# Nanobody mutations at a helix and strand surface of ribosomal protein L23a

This site on ribosomal protein L23a poses a mixed chemical problem. Nonpolar side chains from helices and a strand lie among lysines, aspartates and exposed backbone groups, so a binder must cover greasy surface without leaving buried polar atoms unpaired. All structures and binding effects described here, however plausible, are computed rather than measured.

Target sequence: MKKIEDNNTLVFIVDVKANKHQIKQAVKKLYDIDVAKVNTLIRPDGEKKAYVCLAPDYDALDVANKIGII

Starting nanobody (VHH) sequence: QWQLVESGGGLVQAGGSLRLSCTASGRIDDDILMGWYRQTAGNEREWVAYIYATFLMTYADSVKGRFTISRDNAKNTVYLQMNSLKPEDTAVYYCAAYDIRRNRGFRASDAYSWGQGTPVTVSS

Here is the predicted structure of the unmutated complex.
């Protein structure tokens, strides 16, 4: 299940070598949506998470439901 | 039509680990989303994880932190590393492929191809 927060955001686990541009393009291509910005965080255990904020005309919960990833 | 072959299932004690493999007959590229599902008797297939390209992964909450999906496009293979296994992980595990050029949905009914399944039993 993808974590959806107040700010219209989807959360992914990504390879530590992936940069924000690669992540943005991948999410846009995979879900056919516009992405406003991507923020990343590397946890102390080495896991990298991507917080992908959708453009205002897309709703993160609607996207997740329509493509069946819940 | 692609064929997918799962391997690596078996019997393991709780707390143990298994690594599942899924090898495709066709070439896996970035336009093929690969995923794992599992099914217990009398229930619908439950999504476990999928991977897009080699770097974008998502997991069901029930397995997050314990399972890791990865893929090796040169070998046409996707893997599911299952650690800290619990009896509730007992299921038949299926590999699925999605051609994102043809589908926008990634529900079980949207899969382009399925494997035949590999059974995993976790004993207490």
């Amino acid at each position: 299940m993808k974590k959806i927060e107040d700010n219209n955001t989807l959360v992914f686990i990504v390879d530590v070598k992936a940069n924000k541009h690669q992540i943005k393009q991948a999410v846009k291509k995979l879900y056919d949506i516009d992405v406003a910005k991507v923020n990343t965080l590397i946890r102390p255990d080495g896991e990298k998470k991507a917080y992908v904020c959708l453009a205002p005309d897309y709703d993160a919960l609607d996207v997740a439901n329509k493509i069946g990833i819940i | 039509q692609w064929q997918l072959v799962e391997s690596g299932g078996g019997l393991v004690q709780a707390g143990g680990s298994l690594r599942l493999s899924c090898t495709a007959s066709g070439r896996i590229d970035d336009d093929i989303l690969m995923g794992w599902y599992r099914q217990t008797a009398g229930n619908e297939r439950e999504w476990v994880a999928y991977i897009y390209a080699t770097f974008l992964m998502t997991y069901a909450d029930s397995v997050k932190g314990r399972f890791t999906i990865s893929r090796d496009n040169a070998k046409n293979t996707v893997y599911l590393q299952m650690n800290s296994l619990k009896p509730e992980d007992t299921a038949v595990y299926y590999c699925a492929a999605y051609d994102i050029r043809r589908n926008r949905g990634f529900r079980a009914s949207d899969a382009y191809s399925w494997g035949q399944g590999t059974p995993v039993t976790v004993s207490s």

Residues are numbered sequentially along each chain, not by an antibody scheme. Each design is made from and compared with the incumbent, the best design so far.

## 1. T58I

The predicted effect of T58I on binding is negligible. In the binder's CDR2, T58 has no steady partner, whereas isoleucine rests against target F12. Binder R107 meanwhile loses a hydrogen bond to the target K66 backbone, which may offset the added packing. The starting design remains the incumbent.

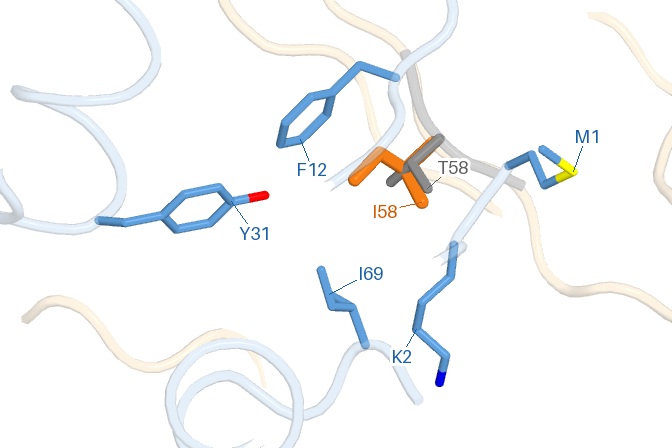
T58I near target F12, Y31 and I69, with the old side chain gray, the new one orange and target residues blue. These views use one predicted model apiece and draw its polar contacts as dashes; the text follows the consensus of the predictions, so the two can differ.

## 2. D31S

Applied to this binder, D31S is predicted to benefit binding. Serine gives up the CDR1 aspartate's salt bridge with target K29, but neighboring binder D30 takes it over. One acidic partner may be enough for this lysine, although the exchange alone does not explain the gain. D31S is carried forward.

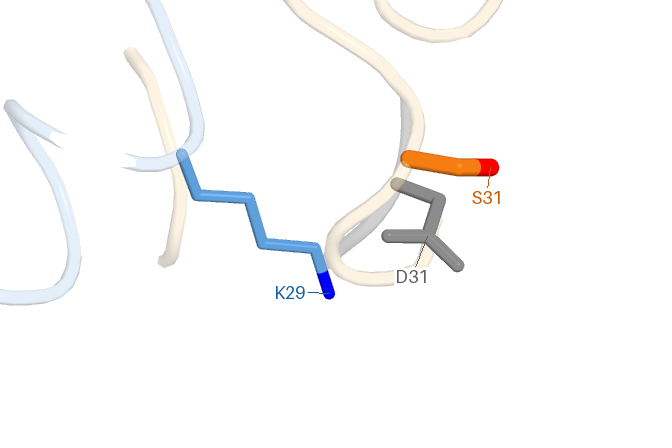
D31S beside target K29.

## 3. R107G

With R107G in place, the nanobody is expected to bind about as well as the incumbent. The CDR3 arginine hydrogen-bonds to the target N65 backbone and lies against target G68, while glycine only grazes target I67. The arginine's contacts therefore seem to contribute little. The mutation is not kept.

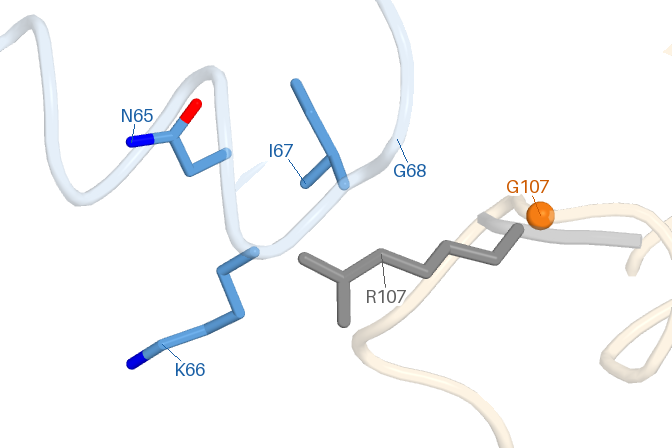
R107G near target N65, K66, I67 and G68.

## 4. F55L

When F55L is present, the modelled hold on the target loosens. Both CDR2 residues make a main-chain hydrogen bond with target D15 and touch target A18 and I23, but only phenylalanine reaches Q22 and A26 on the target helix. Its ring probably spans this surface more fully. F55 stays.

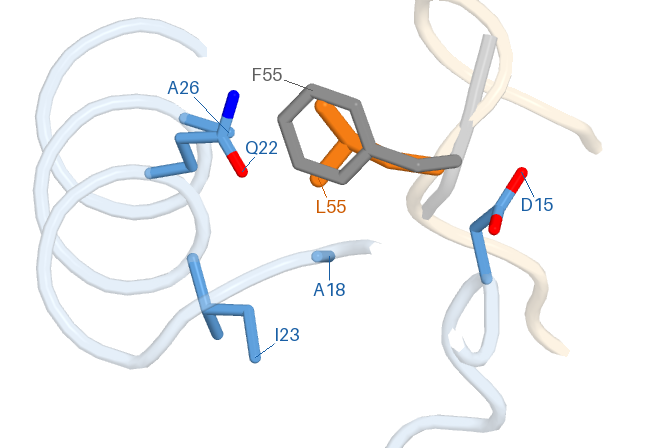
F55L among target D15, A18, Q22, I23 and A26.

## 5. Y52I

The computed interaction suffers greatly in the Y52I variant. The CDR2 tyrosine lies against target A26 and L30, and with isoleucine no reliable bound structure emerges. A short, branched side chain may be unable to cover this helix face, though there are no new contacts to inspect. The incumbent stands.

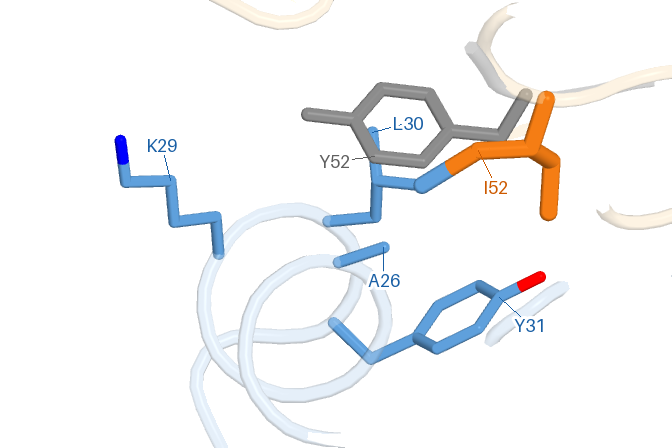
Y52I near target A26, K29, L30 and Y31.

## 6. Y50V

The predicted effect of Y50V on binding is strongly unfavorable. Y50 in CDR2 contacts target I69, whereas the valine design cannot be placed on the target with confidence. Valine may be too short, or the ring may also brace nearby binder residues. Y50 is retained.

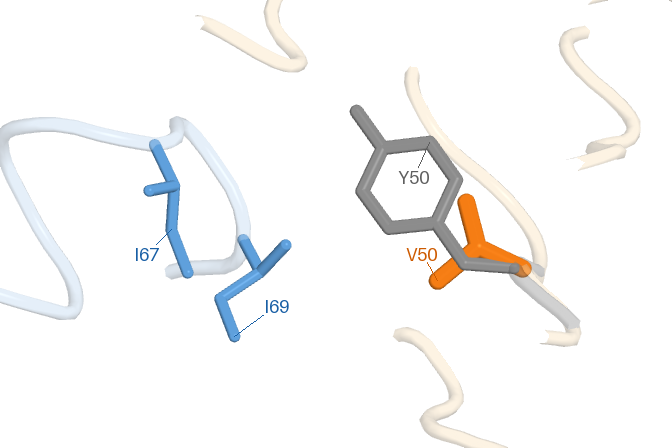
Y50V near target I67 and I69.

## 7. Y52F + T58Q

Together, Y52F + T58Q are predicted to benefit binding. Binder F52 keeps the contacts with target A26 and L30 and adds target K29. Where T58 only brushes the target strand, Q58 hydrogen-bonds to its V11 backbone and packs against target K3 and F12.

Elsewhere, binder W47 meets target K3, binder L56 meets target A26, and binder D30 trades its salt bridge with target K29 for a backbone hydrogen bond. A less polar ring may suit the helix, and an amide may suit the strand backbone, but neither mutation can be credited alone. Both are carried forward.

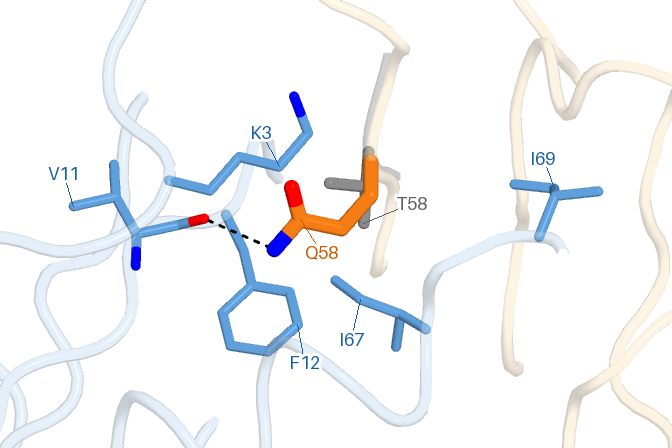
T58Q near target K3, V11, F12, I67 and I69.

## 8. F52L

With F52L in place, the nanobody is expected to bind far worse. Leucine still touches target L30 but misses target A26 and K29. Binder D30 also loses its hydrogen bond to target K29, and binder R104 leaves target D32. Taken with Y52I, this suggests that position 52 needs a broad aromatic face as well as hydrophobicity. F52 stays.

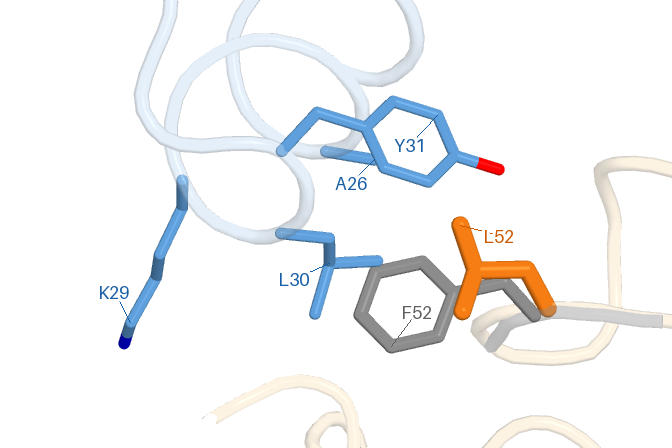
F52L near target A26, K29, L30 and Y31.

## 9. R107G

When R107G is made on the current incumbent, the modelled hold is essentially unchanged. Arginine now only skims target G68, and glycine only skims target I67, so there appears to be little to lose. The mutation is not kept.

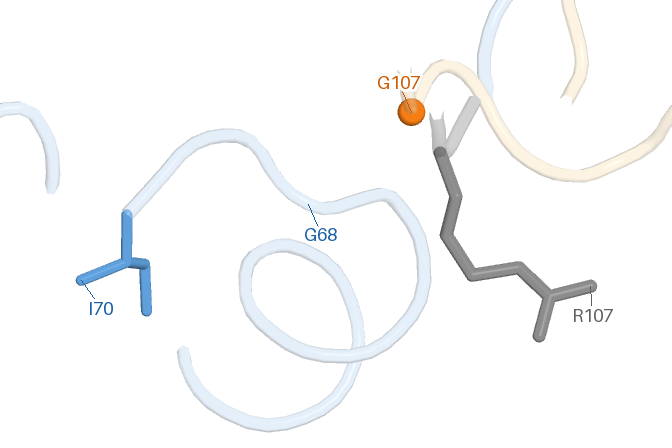
R107G near target G68 and I70.

## 10. F52Y + Q58W

The computed interaction suffers greatly in the F52Y + Q58W variant. The restored tyrosine loses target K29. Tryptophan keeps target K3 and F12 and adds target L30 and I69, but forfeits the hydrogen bond to target V11.

Binder W47 and L56 lose target K3 and V27, respectively, while binder D30 returns to a salt bridge with target K29 and binder R104 bonds to the target L30 backbone. The bulky indole may displace its neighbors, but its effect is not separated from that of F52Y. Neither mutation is kept.

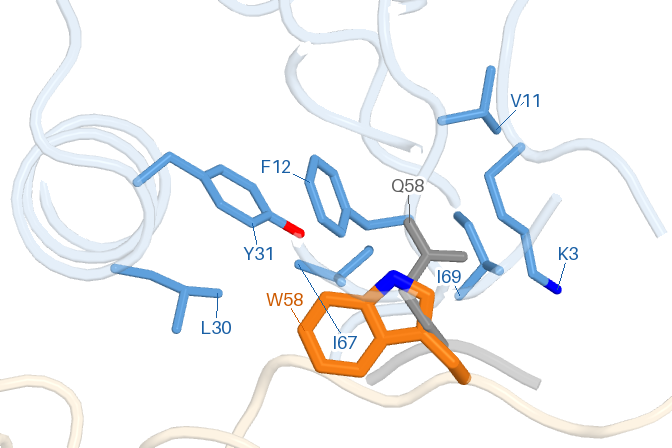
Q58W among target K3, V11, F12, L30 and I69.

## 11. F52R + L56W

The predicted effect of F52R + L56W on binding is strongly unfavorable. In the incumbent, F52 covers the target helix and L56 fits among target F12, A26 and V27. The variant yields no trustworthy complex. Charge against nonpolar surface, crowding by tryptophan, or both could be responsible. The incumbent stands.

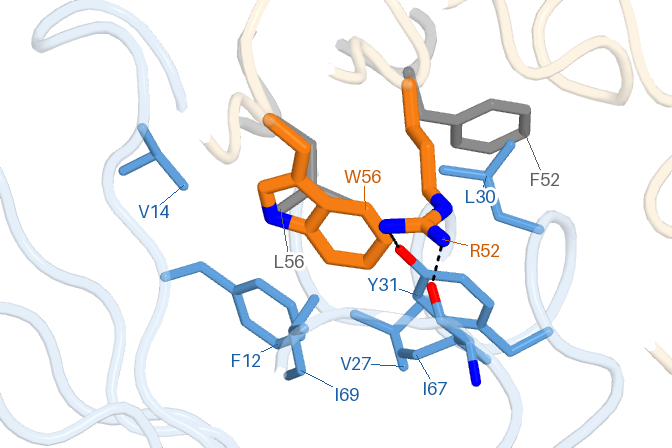
F52R + L56W near target F12, V14, V27, L30 and Y31.

## 12. R107H

Applied to this binder, R107H is predicted to be neutral for binding. Histidine settles against target G68, which arginine scarcely reaches, and binder Q58 gains target I69. As with glycine, the result suggests a tolerant position. R107 remains.

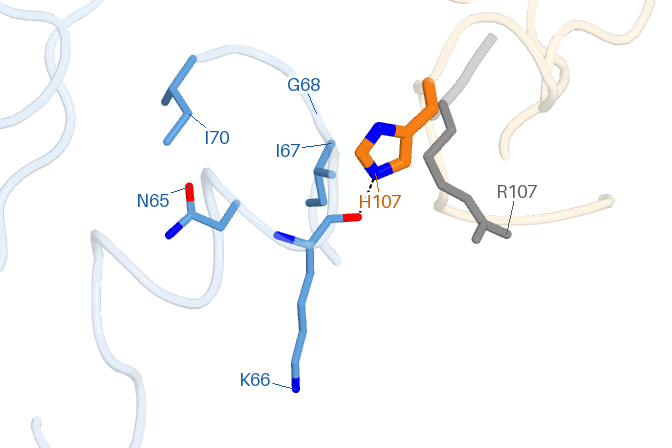
R107H near target N65, K66, I67, G68 and I70.

## 13. S31G + M57I

With S31G + M57I in place, the nanobody is expected to bind far worse. Glycine removes only a glancing contact with target K29. Isoleucine preserves methionine's packing and main-chain hydrogen bond with target I13 but loses target V14.

Binder D30 regains its salt bridge with target K29, yet framework D61 loses one with target K3, and framework K64 leaves target M1. Branching near the backbone may fit the strand poorly, although the two mutations are not tested separately. Neither is kept.

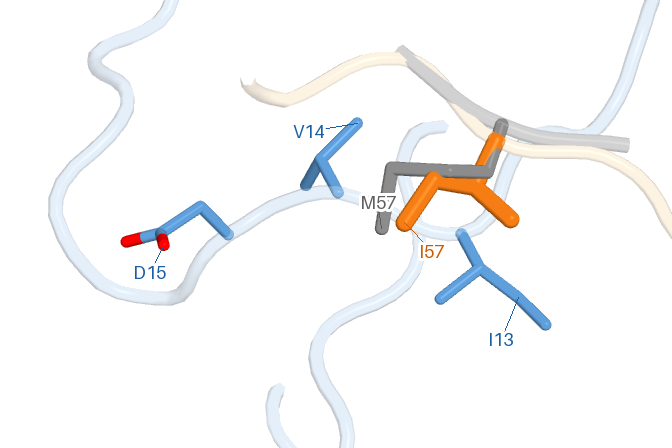
M57I beside target I13, V14 and D15.

## 14. F106L

When F106L is present, the modelled hold stays about the same. The CDR3 phenylalanine contacts target L30 and Y31, whereas leucine contacts target I67 and I69 and pairs its backbone with that of I67. Binder D30 gains a salt bridge with target K29 as binder Y59 and D61 lose polar links to target K3. These exchanges may cancel, and F106 stays.

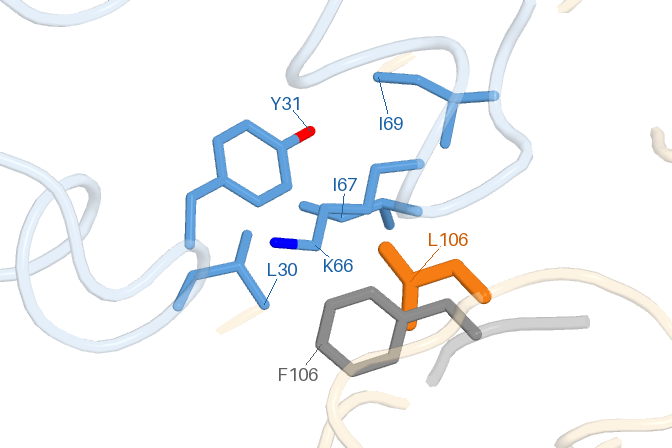
F106L among target L30, Y31, K66, I67 and I69.

## 15. M57W

The computed interaction suffers greatly in the M57W variant. Tryptophan keeps methionine's contacts with target I13 and V14 and adds target D15. However, binder L56 loses target A26 and V27, and binder D30 loses its hydrogen bond to target K29. Extra bulk at the strand may lever the binder away from the helix. M57 is retained.

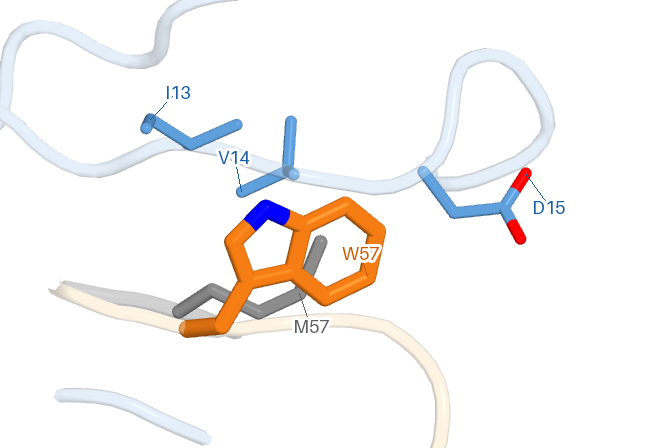
M57W beside target I13, V14 and D15.

## 16. R104K

The predicted effect of R104K on binding is negligible. The CDR3 arginine hydrogen-bonds to the target K29 backbone and touches target D32, while lysine makes only faint contact with target K66 and I67. The contacts do not explain why this loss costs so little. R104 remains.

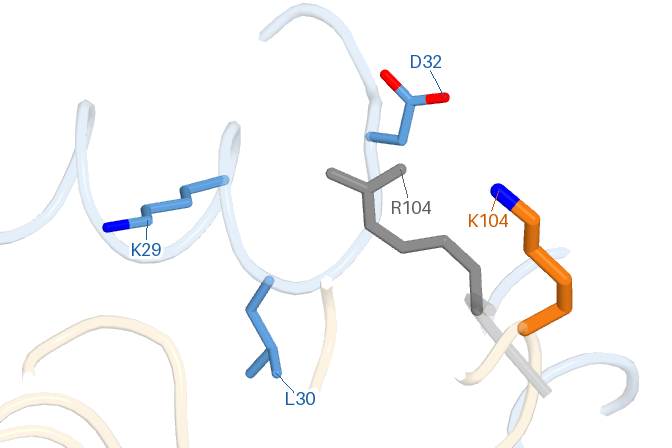
R104K near target K29, L30 and D32.

## 17. A53M

Applied to this binder, A53M is predicted to benefit binding. The CDR2 alanine has no steady partner, whereas methionine reaches target A26. Binder R104 also gains a hydrogen bond to the target L30 backbone. The longer, flexible side chain probably extends nonpolar coverage of the helix. A53M is carried forward.

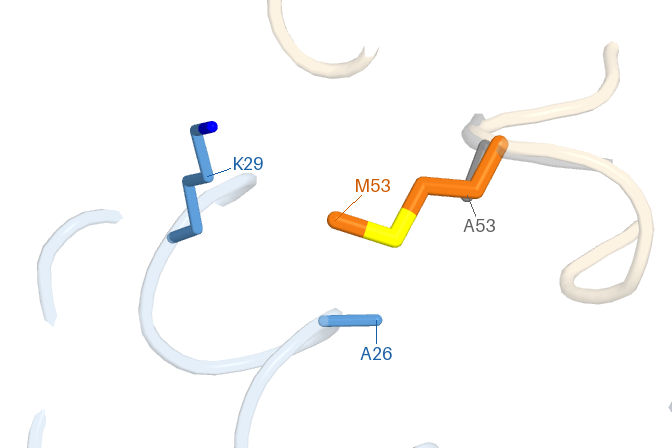
A53M near target A26 and K29.

## The resulting interface

Design 17 is the best overall. It carries D31S + Y52F + A53M + T58Q, has a confidently modelled interface and is predicted to bind far better than the starting nanobody.

Final sequence: QWQLVESGGGLVQAGGSLRLSCTASGRIDDSILMGWYRQTAGNEREWVAYIFMTFLMQYADSVKGRFTISRDNAKNTVYLQMNSLKPEDTAVYYCAAYDIRRNRGFRASDAYSWGQGTPVTVSS

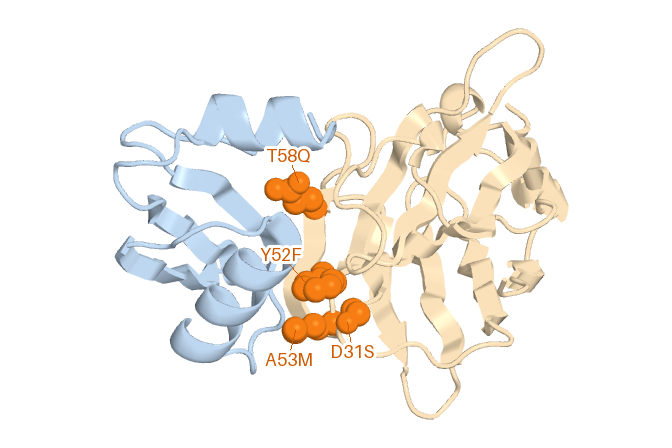
The final complex, with the target pale blue, the binder pale orange and side chains that differ from the start as orange spheres.

The predictions favor an interface carried by CDR2. Against the target helix at A26 and L30, they favor an aromatic ring at binder position 52 with methionine at 53. They also prefer binder Y50 against target I69, and binder F55 spanning target A18, Q22 and A26. Along the strand, they favor an unbranched methionine at binder position 57, its backbone paired with target I13. The best design also has L56 between the target's strand and helix and Q58 bonded to the target V11 backbone, although neither contribution is isolated.

Binder position 31 does better with serine than aspartate, and CDR3 positions 104, 106 and 107 tolerate the replacements tried. The predictions disfavor smaller aliphatic residues at binder positions 50, 52 and 55 and tryptophan at 57. Paired mutations also suggest caution with arginine at 52, isoleucine at 57 and tryptophan at 56 or 58.